# Binder substitutions against a lumazine synthase

An aspartate on a target helix lies in the middle of this site, met by an arginine, a tyrosine and a leucine from the binder. The target is 6,7-dimethyl-8-ribityllumazine synthase from Alphaproteobacteria, and the binder is a helical minibinder of 94 residues. All structures and outcomes here are computed predictions, plausible but untested by experiment.

Target sequence: MIKRKVLLVVANYYNDIADDLVSGALKYINSNETIDDTFKIEHSIQKVPGAFEIPFIISSKRNLYDGFIALGCIIKGETYHFEVISNEVTRKLMDLSIDINKPIGFGLLTCHNKKQAKERSDPDKGNKGAEAAIGCFSGLFPKYING

Starting binder: SEEDEDVDEEEVEEAEEAGKLLKKAQAKDDKKAINALFDEYLAKLSKKFGKEFSDKEKSRAFGNFLALLMYADDNDKKAFRRLIRKIKRALGVN

Co-folded model of the target and the binder:
């Protein structure tokens, strides 16, 4: 089988939320570790203090992995510069994915409050961690996932 | 009561061991080993709390079990207790 390596980059500043995002993403990956008997998925996890560190880690490891999953949470009202930070990281991740020609699953939640963050991250509700993993896999395996 | 009082040291030790073994199994991409580790972990909880778990409860707990991987390297006891509470909540035990 052909191996494909995926790195989860997890900003765990809101650790309860980060746990839920990781839980959903890993459950999806574990259920999809072999694609069409052709590809085998390997994954690794790297924690970072905050969302701002995610683009750097992905860029520095661009040659070590075939795809990336960015997980984290930013909540409005906890920093005055929330909008600037969330927009800059989001734009950089989109640009970076194109620049390195590799998928980056997007699971960085930008929420108005903690209630919204819990709803979106909860694997039994929004399950945005799994959605981010699906996004990464769709970029790696467009023929097999989108069918 | 305190969060530490809801999860005893035996449960923490079992989660710490599970996390270490999960890391080894994940490094080898050994899904059979991961599933066996989960089944063994559930069996210990089933015996401890006197409850058999449904497939739905097991499915809900699995992601939280896998998340132990995130803390296996730094042996973060607070994180393990947090995840154990999530696993127990998913399984309907206290």
């Amino acid at each position: 089988m052909i191996k494909r390596k995926v790195l989860l980059v997890v900003a765990n500043y809101y650790n309860d939320i980060a746990d839920d995002l990781v839980s959903g993403a890993l459950k999806y990956i574990n259920s999809n570790e072999t694609i069409d008997d052709t590809f085998k998925i390997e994954h690794s996890i790297q924690k970072v203090p905050g969302a701002f560190e995610i683009p750097f880690i992905i860029s520095s490891k661009r040659n070590l992995y075939d795809g990336f999953i960015a997980l984290g949470c930013i909540i409005k009202g906890e920093t005055y510069h929330f909008e600037v930070i969330s927009n800059e990281v989001t734009r950089k991740l989109m640009d970076l994915s194109i620049d390195i020609n590799k998928p980056i699953g997007f699971g960085l939640l930008t929420c108005h409050n903690k209630k919204q963050a819990k709803e979106r991250s909860d694997p039994d509700k929004g399950n945005k961690g799994a959605e981010a993993a699906i996004g990464c896999f769709s970029g790696l395996f467009p023929k097999y996932i989108n069918g | 009561s305190e969060e530490d009082e809801d999860v005893d040291e035996e449960e923490v030790e079992e989660a710490e061991e599970a996390g270490k073994l999960l890391k080894k199994a994940q490094a080898k991409d050994d899904k059979k080993a991961i599933n066996a580790l989960f089944d063994e972990y559930l069996a210990k909880l089933s015996k401890k709390f006197g409850k058999e778990f449904s497939d739905k409860e097991k499915s809900r707990a699995f992601g939280n079990f896998l998340a132990l991987l995130m803390y296996a390297d730094d042996n973060d006891k607070k994180a393990f207790r947090r995840l154990i509470r999530k696993i127990k909540r998913a399984l309907g035990v206290n």

Each round is compared with the baseline, the best design so far.

1. Binder Arg82, on helix 5, forms a salt bridge with that aspartate, target Asp19, and rests against target Asn15. Is Arg82→Lys predicted to give a stronger binder, a weaker binder or no change? A much weaker binder, with no reliable bound position. Lysine keeps the charge, so arginine's reach and broad hydrogen-bonding group probably matter.

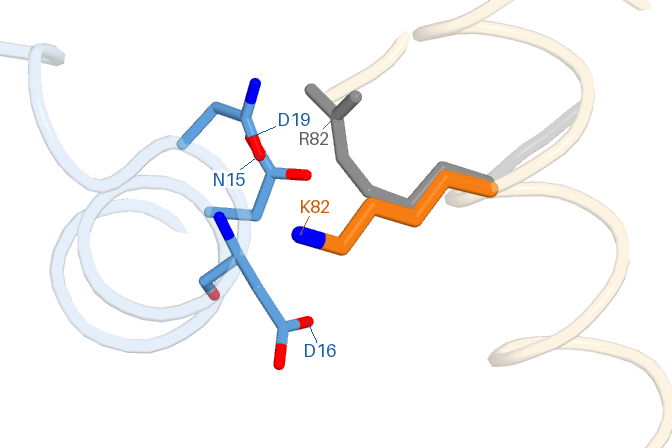
Arg82→Lys is overlaid on the baseline pose, with the old side chain gray, the new one orange, and target Asn15, Asp16 and Asp19 blue. The close-ups each come from a single predicted structure, whose polar contacts are dashed; only those that persist from model to model count as bonds in the text.

2. Binder Ala67, on helix 4, grazes target Asp19, Val22 and Leu26. Briefly, what does Ala67→Glu do to predicted binding? It impairs it severely, leaving no dependable pose. Glutamate probably crowds the interface while bringing negative charge close to Asp19.

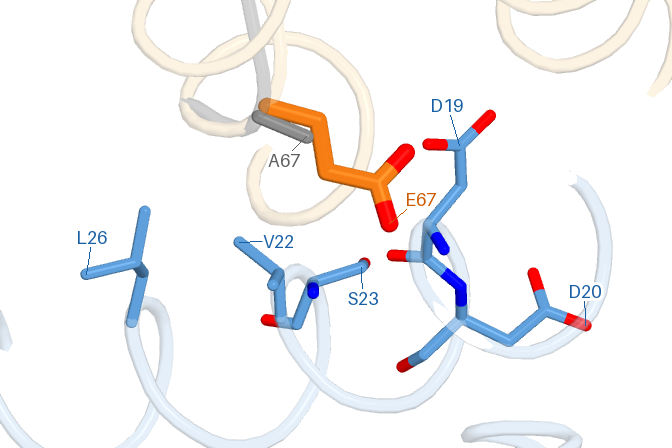
Ala67→Glu is overlaid on the baseline pose beside target Asp19, Val22, Ser23 and Leu26.

3. Ala67→Ser alters the same alanine, while Arg82→Lys again replaces the salt-bridge partner of target Asp19. Does the pair help or harm modelled binding? It harms it greatly, and no convincing complex emerges. The lysine alone has a similar effect in round 1, so the serine cannot be judged.

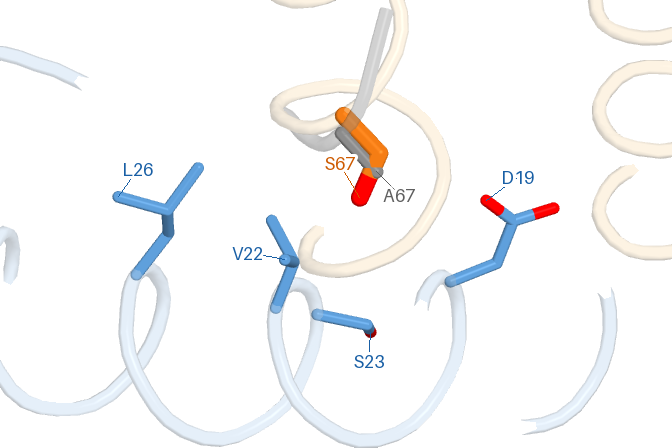
Ala67→Ser is overlaid on the baseline pose near target Asp19, Val22, Ser23 and Leu26.

4. Binder Leu69, on helix 4, lightly contacts His43 and Ile45 on a target strand. Does Leu69→Asn compromise recognition of the target? Yes, predicted recognition suffers badly, and the binder's placement becomes uncertain. A polar amide is probably a poor neighbour for Ile45, although the leucine may also support the binder's own fold.

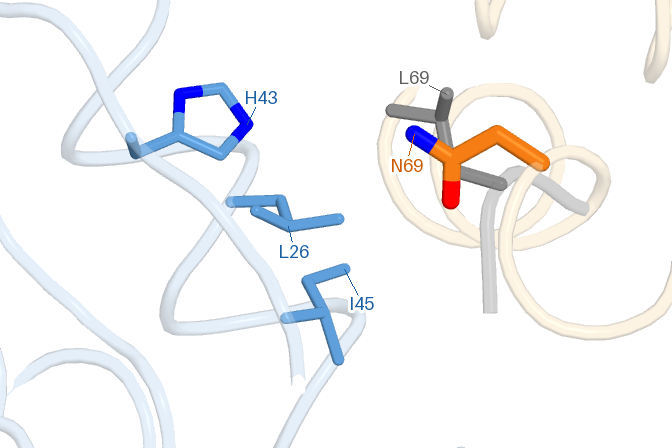
Leu69→Asn is overlaid on the baseline pose with target Leu26, His43 and Ile45.

5. Binder Asp29, in a loop, lies against target Lys40 and the like-charged Glu42, and its backbone hydrogen-bonds to Lys40. Does Asp29→Asn make the association less stable? No, computed stability is about the same. Asparagine keeps the packing and removes the charge conflict but loses the hydrogen bond, effects that may cancel. The starting design remains the baseline.

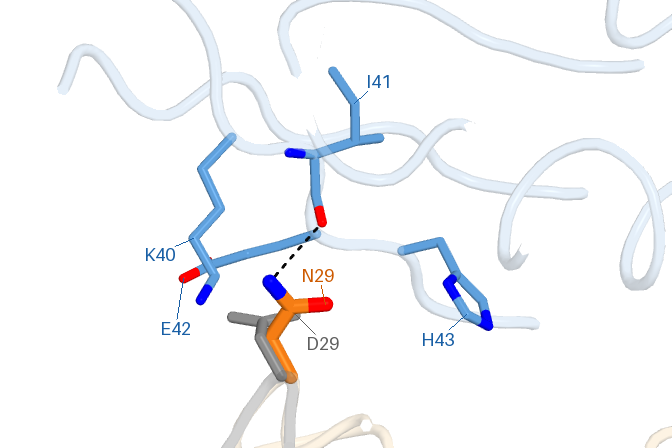
Asp29→Asn is shown beside target Lys40, Ile41, Glu42 and His43.

6. Binder Ala36, on helix 3, has no lasting target contact, while Phe62, on helix 4, leans on target Asn30. Do Ala36→Lys and Phe62→Gln give a stronger binder, a weaker binder or no change? A much stronger predicted binder, so both enter the baseline. Lys36 makes no steady contact either, and Gln62 only brushes target Lys27 and Asn30. Elsewhere, Asn30 gains packing from binder Lys31 and a hydrogen bond from binder Asn35, while binder Asp29 escapes target Glu42 and bonds to the backbone of target Ile41. This adjustment may explain the gain, but neither substitution can take sole credit.

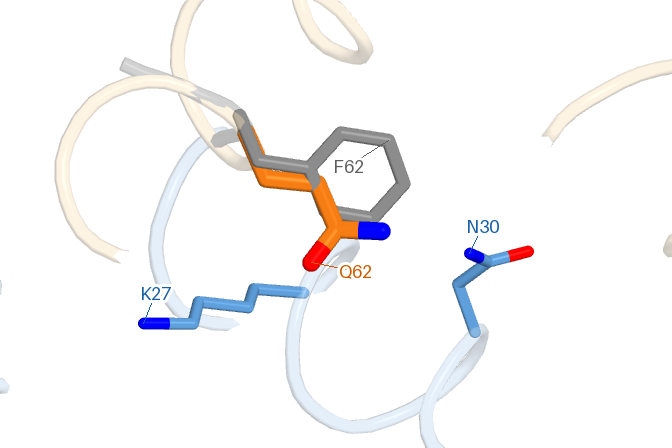
Phe62→Gln is shown with target Lys27 and Asn30.

7. Binder Leu69 now packs against target Ile45. Its neighbour Met70 nestles among target Val10, Asp19, Val22, Ile45 and Lys47, hydrogen-bonding to Lys47 through its backbone. What do Leu69→Ser and Met70→Lys do to binding? They are predicted to impair it sharply, with no trustworthy pose. Lost hydrophobic contact and a positive charge near Lys47 are plausible causes that this round cannot separate.

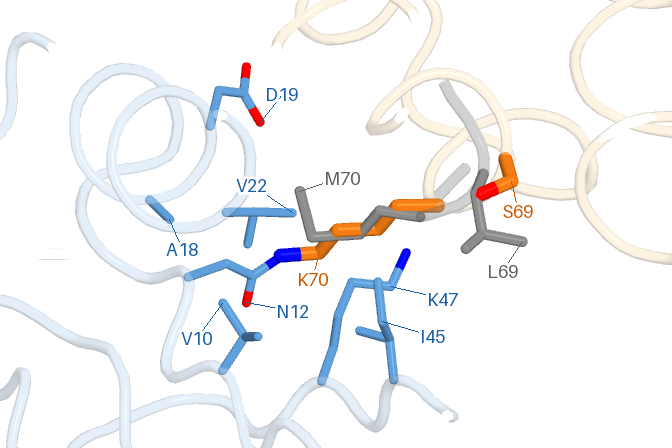
Leu69→Ser and Met70→Lys are overlaid on the baseline pose among target Val10, Val22, Ile45 and Lys47.

8. Binder Gln26, on helix 2, touches target His43 and hydrogen-bonds to its backbone, while Ile34, on helix 3, just reaches target Asn30. Do Gln26→Asn and Ile34→His help or harm predicted binding? Neither, really, and the baseline stays. Asn26 keeps the hydrogen bond without the packing, and His34 only skims Asn30 and His43. A shorter amide seems adequate at position 26.

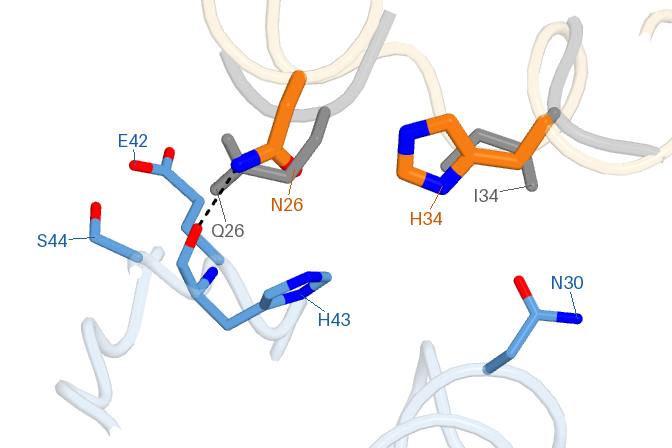
Gln26→Asn and Ile34→His are shown near target Asn30, Glu42, His43 and Ser44.

9. Binder Asp29 sits against target Lys40 and Ile41 and hydrogen-bonds to the Ile41 backbone. Does Asp29→Gly compromise recognition? Yes, modelled recognition is heavily compromised, with no clear bound arrangement. Since asparagine is tolerated in round 5, lost side-chain contact or a looser loop is a likelier cause than lost charge.

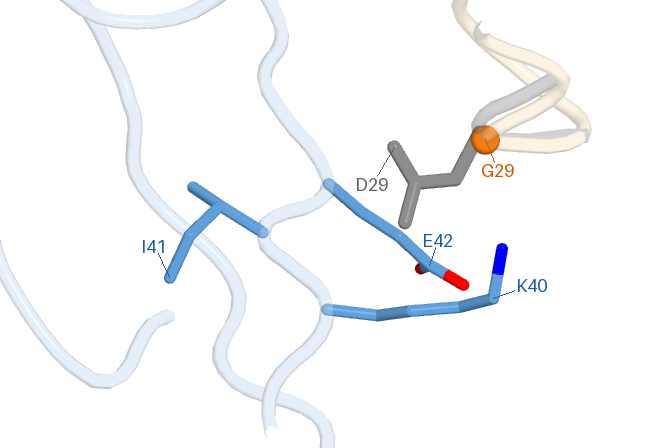
Asp29→Gly is overlaid on the baseline pose beside target Lys40, Ile41 and Glu42.

10. Binder Gln26 and Asp29 hydrogen-bond to the target backbone at His43 and Ile41, respectively. Do Gln26→Leu and Asp29→Trp make the association less stable? Yes, it is expected to be far less stable, and the binder cannot be placed reliably. Leucine's side chain cannot hydrogen-bond, and tryptophan may be too bulky; either could be responsible.

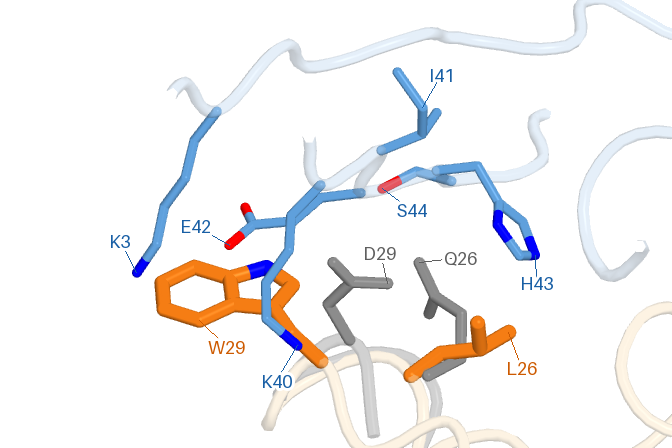
Gln26→Leu and Asp29→Trp are overlaid on the baseline pose near target Lys3 and Lys40 through Ser44.

11. Binder Arg60, on helix 4, forms a salt bridge with Asp124 in a target loop, while Arg82 pairs with target Asp19 and touches Asn15 and Asp16. Do Arg60→Lys and Arg82→Lys leave the binder stronger, weaker or unchanged? Far weaker, by prediction. Both salt bridges disappear: Lys60 merely rests against Asp124, and Lys82 hardly reaches Asn15 and Asp16. Round 1 suggests that the change at position 82 could suffice.

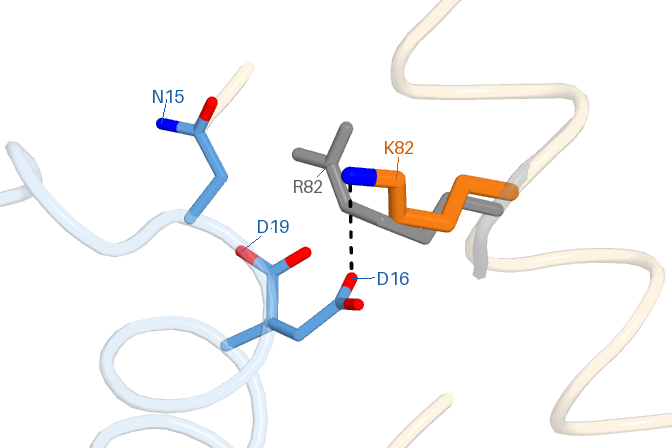
Arg82→Lys is shown with target Asn15, Asp16 and Asp19.

12. Binder Asn64, on helix 4, hydrogen-bonds through its backbone to target Ser23. Briefly, how does Asn64→Arg affect predicted binding? It improves it, and Arg64 joins the baseline. The arginine forms salt bridges with target Asp122 and Asp124 and lies against Pro123. Its long, positive side chain apparently suits this acidic loop enough to outweigh losses that include the Ser23 bond and binder Arg60's salt bridge.

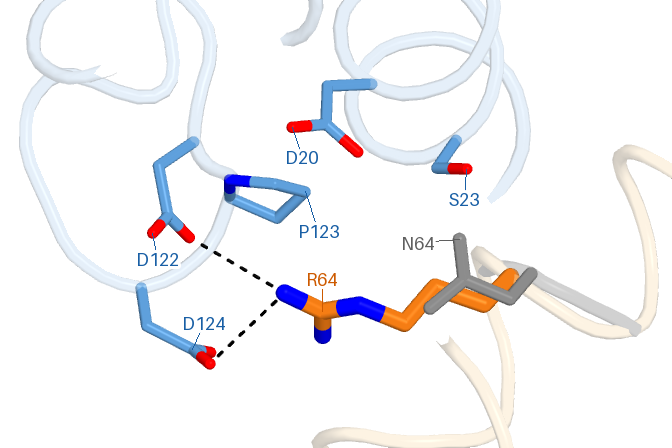
Asn64→Arg is shown with target Ser23, Asp122, Pro123 and Asp124.

13. Binder Gln62 brushes target Lys27 and Asn30, while Met70 contacts target Val10, Asp19, Val22 and Lys47. Do Gln62→Tyr and Met70→Val help or harm? Neither, as computed binding is about level, and they are not kept. Tyr62 packs against Asn30 and hydrogen-bonds to it. Val70 touches target Val22, Ile45 and Lys47 but lacks methionine's backbone bond to Lys47. A smaller hydrophobic residue may suffice, or the tyrosine may offset its cost.

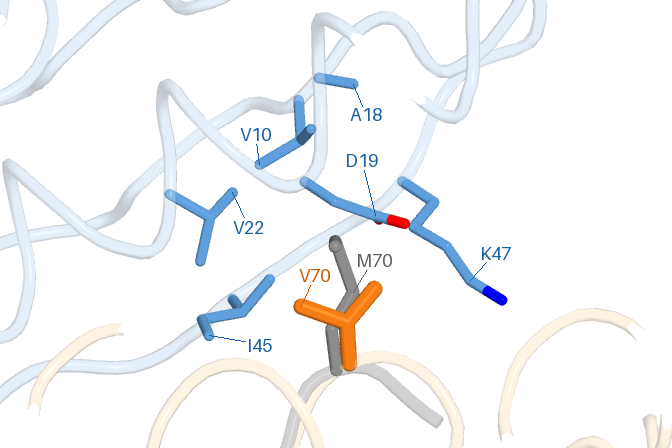
Met70→Val is shown among target Val10, Val22, Ile45 and Lys47.

14. Binder Lys31, on helix 3, touches target Asn30 and Glu33 and hydrogen-bonds to the Asn30 backbone, while Arg64 pairs with target Asp122 and Asp124. Do Lys31→Leu and Arg64→Met compromise recognition? Yes, predicted recognition falls steeply. Leu31 retains only the Glu33 contact. Met64 lies against target Asp20, Ser23 and Pro123, its backbone bonding to Ser23. These contacts probably cannot replace the lost charge pairing and hydrogen bond, though each substitution's share is unknown.

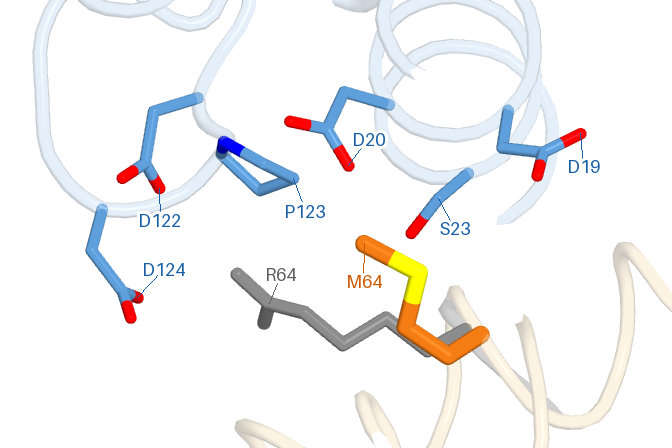
Arg64→Met is shown with target Asp20, Ser23, Asp122, Pro123 and Asp124.

15. Binder Arg64 engages the target's acidic loop, and Leu83, on helix 5, rests on target Asp19. Do Arg64→Asn and Leu83→Pro make the association less stable? Yes, the modelled association is much less stable. Asn64 trades the salt bridges for hydrogen bonds to target Ser23, and Pro83 scarcely meets Asp19. Reversing round 12 probably explains part of the loss, and proline may add to it by distorting helix 5.

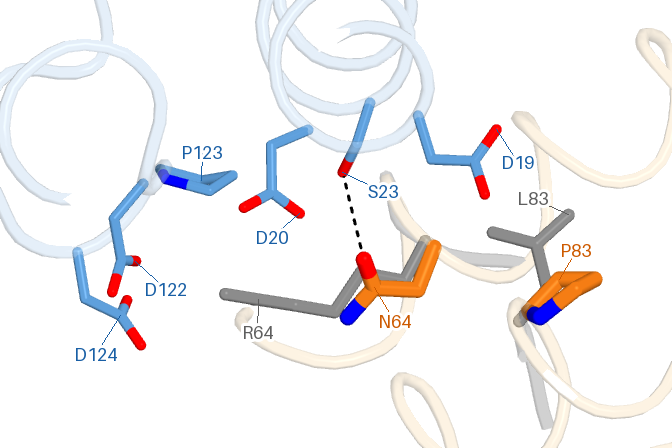
Arg64→Asn and Leu83→Pro are shown with target Asp19, Ser23, Asp122 and Asp124.

The best design overall comes from round 12. It carries Ala36→Lys, Phe62→Gln and Asn64→Arg, has a confidently modelled interface, and is predicted to bind far better than the start.

Final binder: SEEDEDVDEEEVEEAEEAGKLLKKAQAKDDKKAINKLFDEYLAKLSKKFGKEFSDKEKSRAQGRFLALLMYADDNDKKAFRRLIRKIKRALGVN

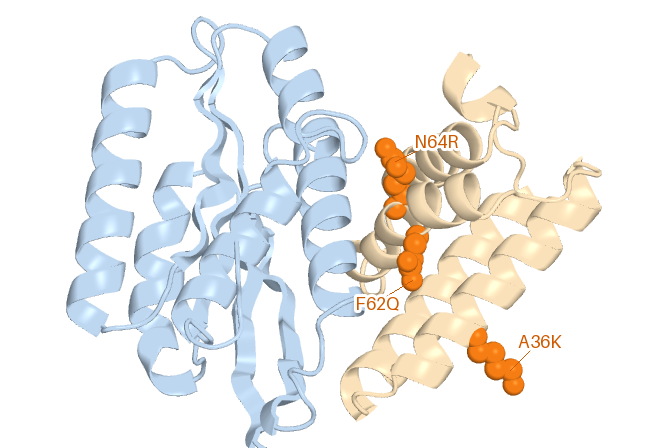
The whole final complex shows the target in pale blue and the binder in pale orange, with side chains that differ from the start as orange spheres.

The predictions favor binder arginines facing the target's acidic patches: Arg82 at Asp19, and Arg64 at Asp122 and Asp124. Binder Tyr71, Leu83 and Lys86 also surround target Asp19, with Lys86 pairing with Asp16 and Asp20. Along binder helix 4, the preferred pattern is a small residue at 67 and hydrophobic residues at 69 and 70, toward target Val22 and Ile45. Polar side chains at binder 26 and 29 suit the target strand, Lys31 suits target Asn30 and Glu33, and Lys36 and Gln62 are favored as a pair.

The predictions disfavor lysine at binder position 82, glutamate at 67, asparagine at 69 and glycine at 29. On the less certain evidence of paired substitutions, they also argue against serine at 69 with lysine at 70, proline at 83, and hydrophobic replacements at 26 and 29 or at 31 and 64.